A leucine in a loop of the bacteriocin transport accessory protein from Bacilli lies at the site this nanobody addresses, alongside a helix bearing several charged side chains. All structures and outcomes here are computed, not measured, and each effect comes from comparing how two predicted interfaces are rated.

Target sequence: MGIIKGNIETGGIKELHAKRLVSLLKSNKKYYLYIGFQECPYCRDFSETLREFSSNANLPIYYFNLNSGNSKLNESDKKFIEKVLNESVNLRGTPTFLKIEKKKIIAKFEGSQTTIRDLNDIN

Starting nanobody: EVQVVESGGGLVQPGGSLRLSCAASGFTFDSDSDVMAWYRQAPGNQHERVAIILGLSFRLYPDSVKGRFTISRDNAKNTGYLQMNSLKSEDTAVYYCARRVLDLYPRNYYDYWGQGTQVTVSS

Backbone model:
Amino acid sequence: MGIIKGNIETGGIKELHAKRLVSLLKSNKKYYLYIGFQECPYCRDFSETLREFSSNANLPIYYFNLNSGNSKLNESDKKFIEKVLNESVNLRGTPTFLKIEKKKIIAKFEGSQTTIRDLNDIN
Amino acid sequence: EVQVVESGGGLVQPGGSLRLSCAASGFTFDSDSDVMAWYRQAPGNQHERVAIILGLSFRLYPDSVKGRFTISRDNAKNTGYLQMNSLKSEDTAVYYCARRVLDLYPRNYYDYWGQGTQVTVSS
């Protein structure tokens, strides 16, 4: 059972549902986006690094759970998200941590081997 | 020993269909937390991801195959599939299944690849 489900929202990290994510992806805002899901063991390993980073992060950190929308994800939002994940992010697995500024991906870290130093370097 | 074996390729005319299979052995595939993908490589090109299944909800496809290819998996048979419809000459390539195996490698991310299966679309 993943630490992410129960603990991510208490660390200053906000879980997004699909509609909020679509709005955010279309915005010109600056933020971090973490992509994972509840039962991903690599995401559990990463969650401690993420929690440490969140205490000093200079931008909002959002979390999109690939499993959270199974019962309520409308098809147009799903298609838009799928397009972004496929084309812009080139999502290959989880965890994936992104820094996004004005619709551009400034940094992308893949996998639980991402370190606090890696994250601090883009803070 | 963990292995994946791709099968189901062949020669087909434009507009035709093929269903590729990805048989896993050396472990029991029983979790939706596994990441499975199909890649293809034509001579002189880099691998192109043509399908990935993440979590319970997300199946991602590049525009080149969207609407024509469908990834699926059957956990009971330890087998993944790629249904390819409306095939075009541009789809000619060796197709590879890639899978990350959980529970065998803490903090690791291995993609297991088979030998591939040739798909040739020719009139």

Residues are numbered sequentially along each chain, without an antibody numbering scheme. At the start, the binder's CDR2 lies against the target's loop around L66, its helix around L85, and the loop leucine, L91. CDR1 reaches target E39, and CDR3 reaches target P41 and Y42. Each candidate makes one mutation in the baseline, meaning the best binder so far, and is compared with it.

What does I52L do at a CDR2 position where isoleucine has no consistent contact with the target?

The candidate comes out level in the prediction, so the baseline stays. The pose shifts and the leucine grazes target L91, apparently too lightly to matter.

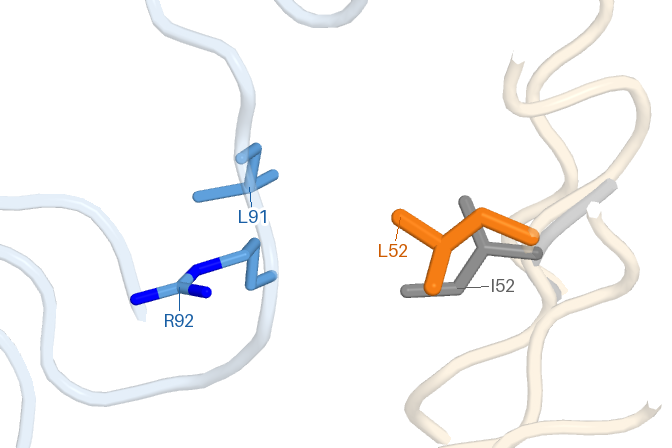
I52L is shown near target L91 and R92, with the old side chain gray, the new one orange and target residues blue. These views use one predicted model apiece and draw its polar contacts as dashes; the text follows the consensus of the predictions, so the two can differ.

How does R59K fare, replacing a CDR2 arginine that only brushes target E82?

It gives a better predicted binder and becomes the baseline. Lysine keeps both the positive charge and the faint contact with E82, so the contacts do not explain the gain.

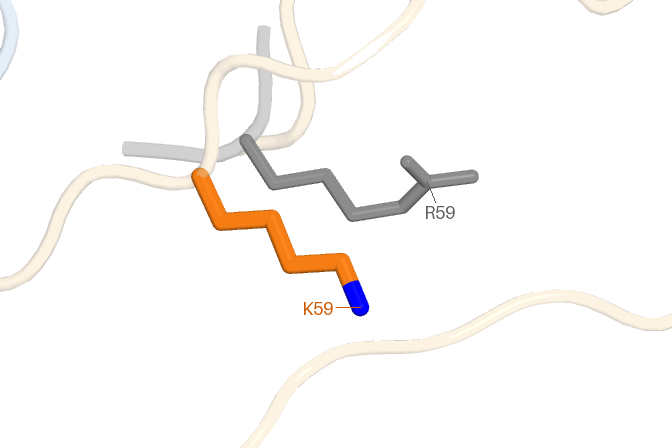
R59K is shown with no target residue close enough to draw.

What if that lysine, at the edge of target E82, becomes asparagine in K59N?

This candidate falls behind in the prediction, and K59 stays. Asparagine still grazes E82. Binder L102 gains contact with target Y42, but binder D103 loses it, and binder S33 leaves target F37. A long, positive side chain may suit the nearby glutamate, though charge cannot explain the preference for lysine over arginine.

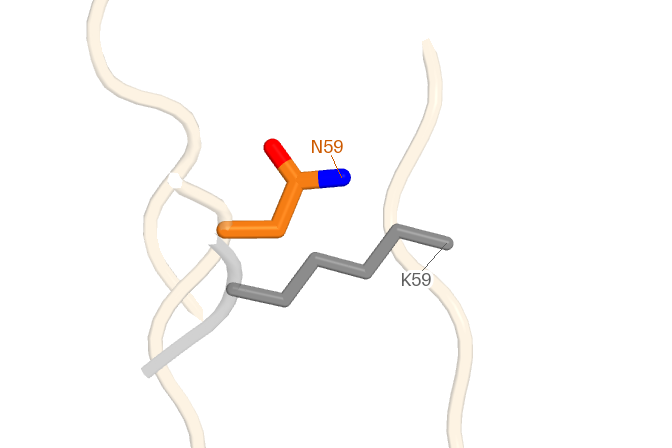
K59N is shown, with no target residue within drawing range.

In CDR3, Y105 rests against target Q113. What happens when Y105F removes its hydroxyl?

The mutation is predicted to be harmful and is dropped. The binder cannot be placed reliably, leaving no new contacts to interpret. One tentative reading is that a purely hydrophobic ring is a poor match for these polar surroundings.

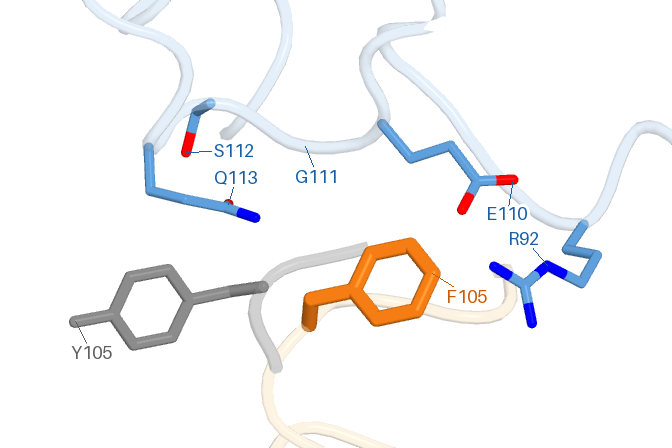
Y105F is shown with target R92 and E110 through Q113.

What comes of L56K, where the CDR2 leucine leans on target N67 and hydrogen-bonds to it through the backbone?

The candidate comes out far ahead in the prediction, and K56 joins K59 in the baseline. The backbone bond survives, while the packing against N67 goes and the pose shifts. Binder F58 now meets target L85, binder L60 meets target L91, and framework residue D63 forms a salt bridge with target K83. In exchange, binder S33, S57 and F58 lose their respective contacts with target F37, K78 and I81. The benefit may come from this reseating, with lysine perhaps more comfortable than leucine beside a polar loop.

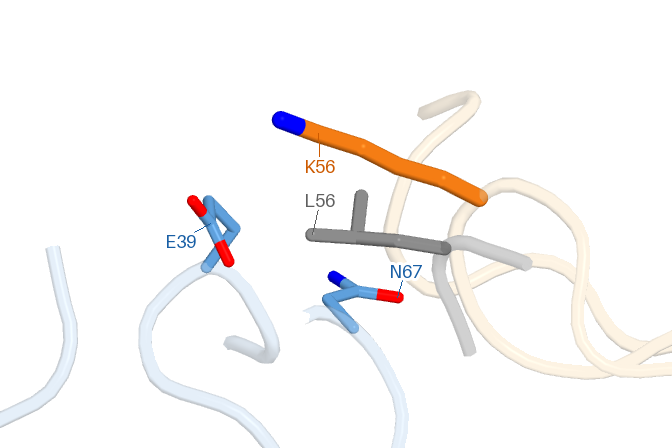
L56K is shown near target E39 and N67, with the old binder overlaid on the new pose.

What is the effect of D30G, which removes a CDR1 side chain that skims target P41?

It is predicted to be neutral and is not kept. Glycine makes no lasting contact, and binder D32 loses its contact with target E39, which suggests that this edge of CDR1 contributes little.

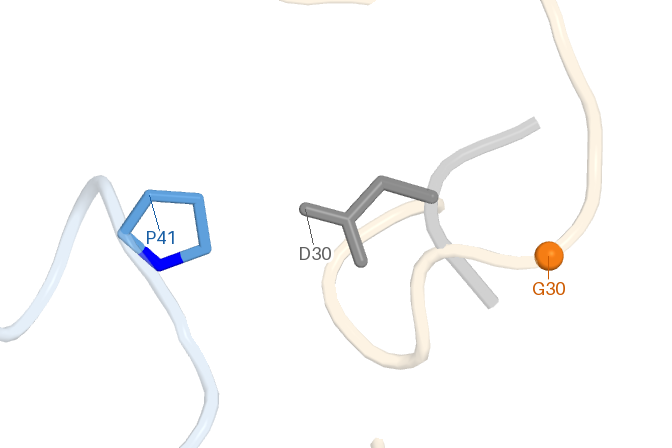
D30G is shown beside target P41.

The ring of F58 in CDR2 lies against target F64, L66, N70 and L85. How does F58L compare?

It is a poorer predicted binder, so phenylalanine stays. Of those partners, leucine reaches only L66. Binder L60 also loses target L91, although binder S33 picks up target C40. Leucine is hydrophobic too, but it probably lacks the size and flat face needed to span this patch.

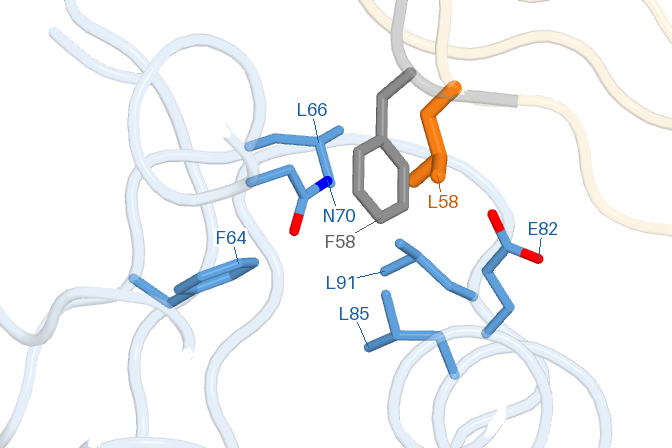
F58L is shown among target F64, L66, N70, E82, L85 and L91.

And L60R, at the CDR2 leucine that sits among target E82, L85, N86 and L91?

The prediction puts it far behind, and L60 remains. No trustworthy arrangement of the complex emerges. Arginine might seem a natural partner for E82, but it would probably push a long, charged side chain into a snug space lined by the target's leucines.

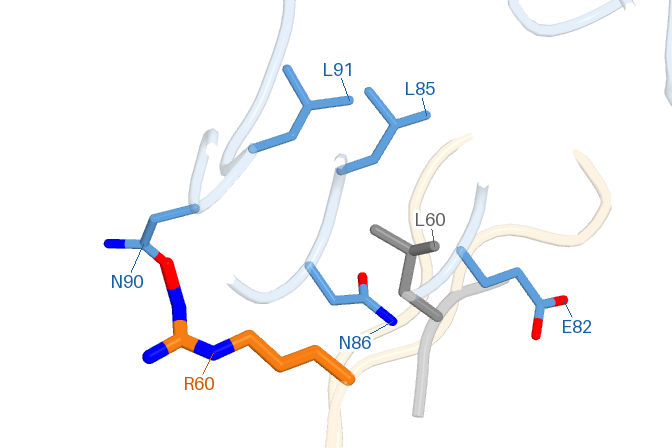
L60R is shown with target E82, L85, N86, N90 and L91.

What does L54T change, given that this CDR2 leucine contacts target L91 and G93?

The result is a far poorer predicted binder, which is set aside. Threonine lies against target L66 and hydrogen-bonds to its backbone, and the pose shifts. Binder S33, V35 and R49 gain contacts with target E39, F37 and R92, respectively. However, binder K56 loses its backbone bond to target N67, binder F58 leaves target L66, and binder D32 leaves target E39. A short, polar side chain seems unable to hold CDR2 in place as leucine does.

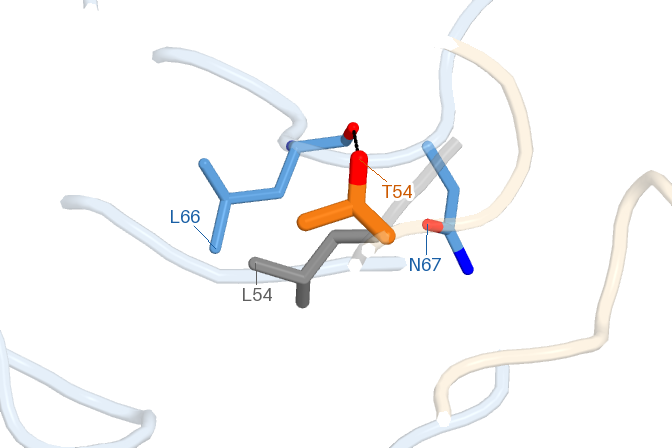
L54T is shown near target L66 and N67, with the old binder superimposed on the new pose.

What if L54Y puts an aromatic ring in that same spot by target L91 and G93?

This is predicted to be very harmful as well, and leucine stays. Tyrosine contacts target L66 and L91 and hydrogen-bonds to the L91 backbone, while binder F58 gains target G69. Yet binder K56 again loses its bond to target N67, and binder L60 parts from L91. The ring may crowd its neighbours. With both replacements at this position, a new hydrogen bond appears not to make up for disturbing the rest of CDR2.

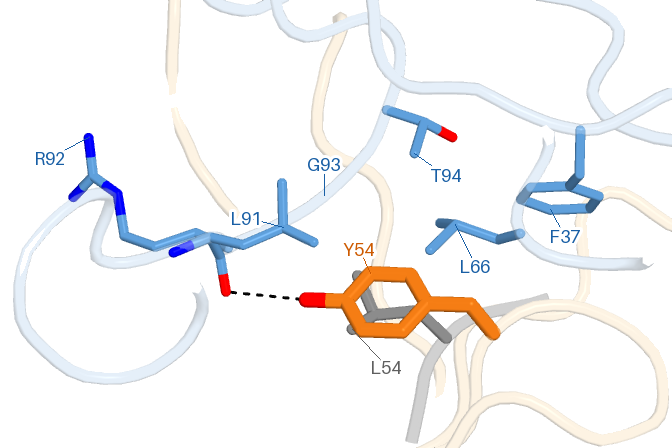
L54Y is shown with target F37, L66 and L91 through T94.

How does F58Y turn out, adding a hydroxyl to the ring that touches target F64, L66, N70 and L85?

It comes out behind in the prediction and is not adopted. Tyrosine keeps L66 and L85 but loses F64 and N70. Elsewhere, binder R100 gains a hydrogen bond to the backbone of target R92, and binder Y109 meets target G111. The hydroxyl is probably hard to accommodate in this largely hydrophobic patch.

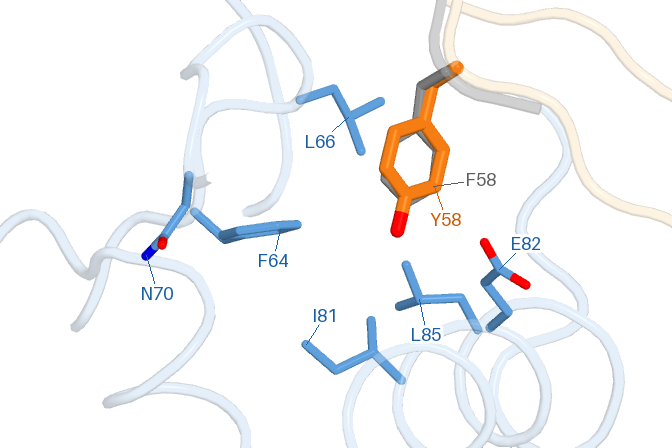
F58Y is shown among target F64, L66, N70, I81, E82 and L85.

L102 in CDR3 now makes only glancing contact with target Y42. What follows from L102G?

The mutation is predicted to be helpful, and G102 enters the baseline alongside K56 and K59. Glycine also just grazes Y42, but its neighbour D103 now settles against target Y42 and G111. Binder L54 trades target G93 for L66. Less bulk and a more flexible backbone may let CDR3 lie closer to the target.

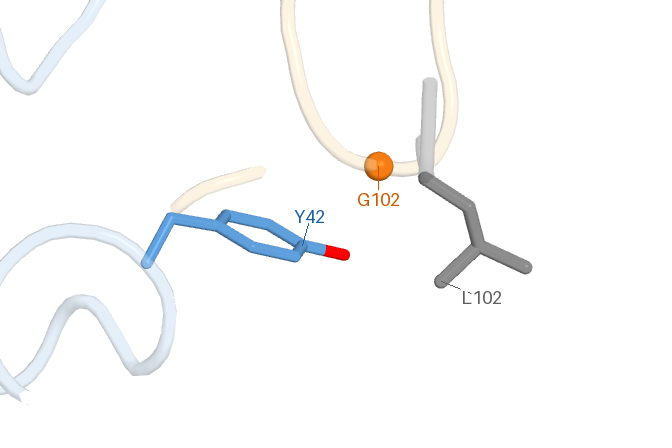
L102G is shown next to target Y42.

On this baseline, binder Y105 still rests on target Q113. What does Y105S do?

The candidate is about as good a predicted binder, and the baseline is unchanged. Serine only brushes target E110 and Q113, so the ring appears dispensable. Serine and tyrosine share a hydroxyl that phenylalanine lacks, which hints that polarity matters, though Y105F was made on an earlier baseline.

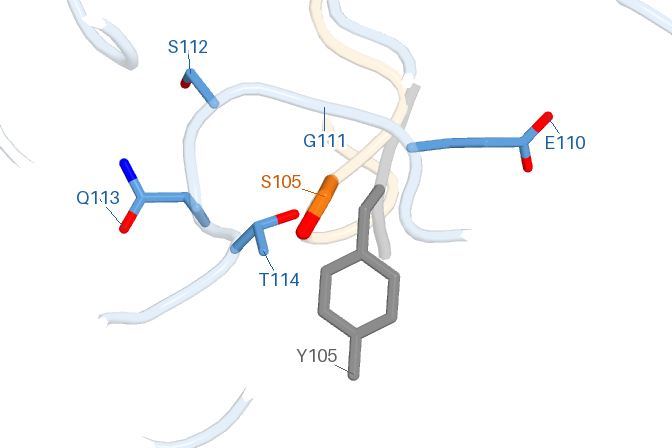
Y105S is shown with target E110 through T114.

What about P106S, replacing a CDR3 proline that lightly touches target Q113?

The prediction is essentially unmoved, and proline is retained. Serine has no persistent target contact, and the loop does not seem to depend on proline's rigidity.

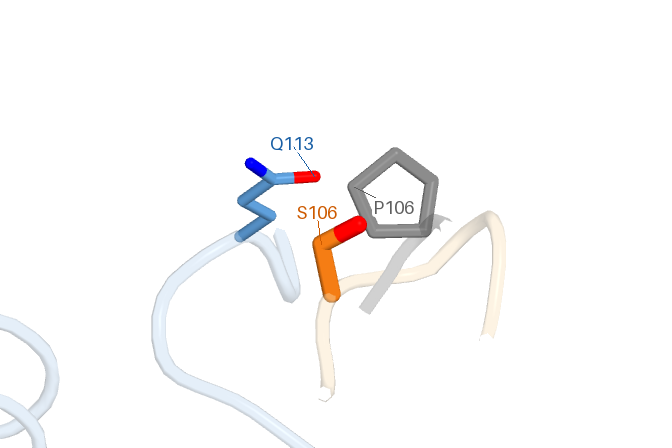
P106S is shown near target Q113.

Y109 in CDR3 both lies against target R92 and hydrogen-bonds to it. How does Y109H fare?

It is predicted to be harmless, with no gain, so tyrosine stays. Histidine keeps neither interaction. They may be exposed enough to add little, but the contacts alone do not explain the tolerance.

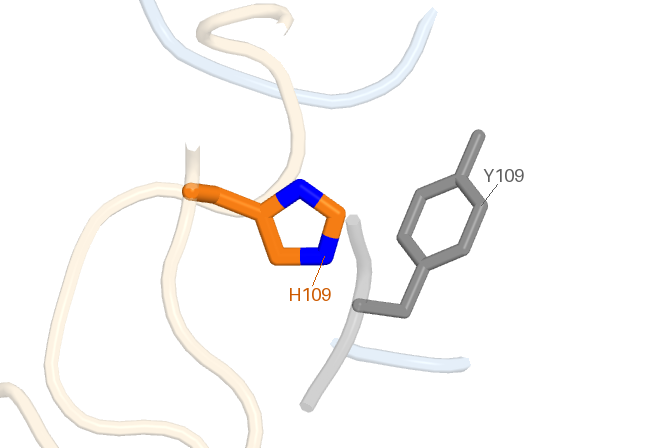
Y109H is shown with the old binder overlaid on the new pose and no target residue near enough to draw.

What happens with L60F, which offers target E82, L85, N86 and L91 a ring in place of the leucine they touch?

It is a far poorer predicted binder, and L60 is kept. Phenylalanine touches the same residues, while binder F58 gains target F64 and binder V101 gains a backbone hydrogen bond to target Y42. These contacts do not account for the drop. Taken with L60R, the result suggests a space with little room for anything larger than leucine.

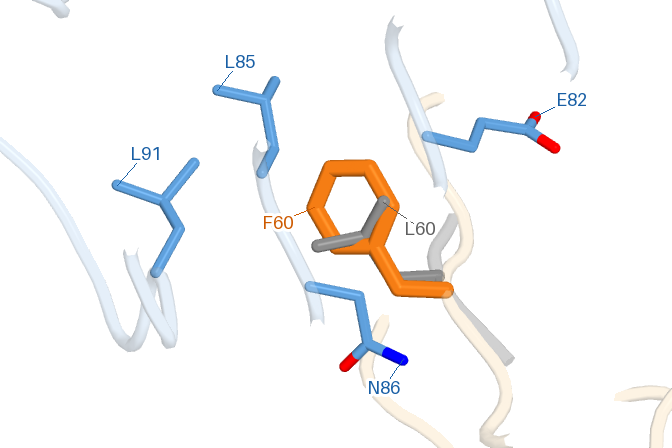
L60F is shown among target E82, L85, N86 and L91.

Which design leads overall?

It carries L56K, R59K and L102G, and it is a far better predicted binder than the start, with a confidently modelled interface.

Final sequence: EVQVVESGGGLVQPGGSLRLSCAASGFTFDSDSDVMAWYRQAPGNQHERVAIILGKSFKLYPDSVKGRFTISRDNAKNTGYLQMNSLKSEDTAVYYCARRVGDLYPRNYYDYWGQGTQVTVSS

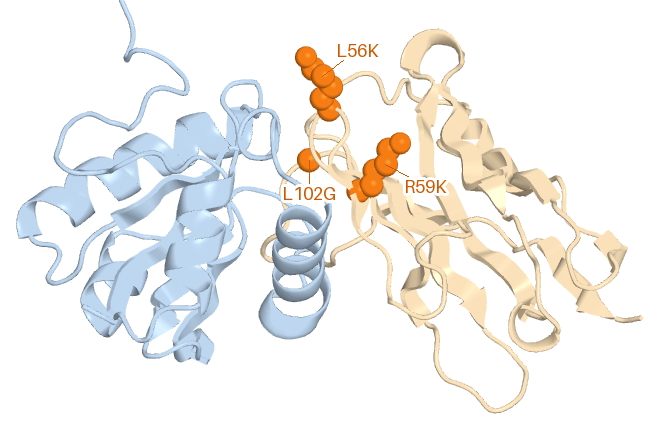
The final complex is shown with the target pale blue, the binder pale orange and the side chains that differ from the start as orange spheres.

So what does this target want from a binder?

The predictions favor a closely fitted hydrophobic core in CDR2: L54 against target L66 and L91, F58 against target L66 and L85, and L60 between the target's helix and L91. Beside that core they favor lysine at binder positions 56 and 59. Polar links frame it, with backbone hydrogen bonds from binder K56 and Y61 to target N67 and N86, hydrogen bonds from binder R49 to target N86 and the L91 backbone, and a salt bridge from binder D63 to target K83.

In CDR3, the predictions favor glycine at 102, with D103 lying against target Y42 and G111 and hydrogen-bonding to target S112. Binder positions 30, 52, 106 and 109 tolerate the mutations tried, and 105 accepts serine. The predictions argue against asparagine at 59, phenylalanine at 105, and leucine or tyrosine at 58. They argue most strongly against threonine or tyrosine at 54 and arginine or phenylalanine at 60, where leucine's size and shape appear to matter along with its hydrophobicity.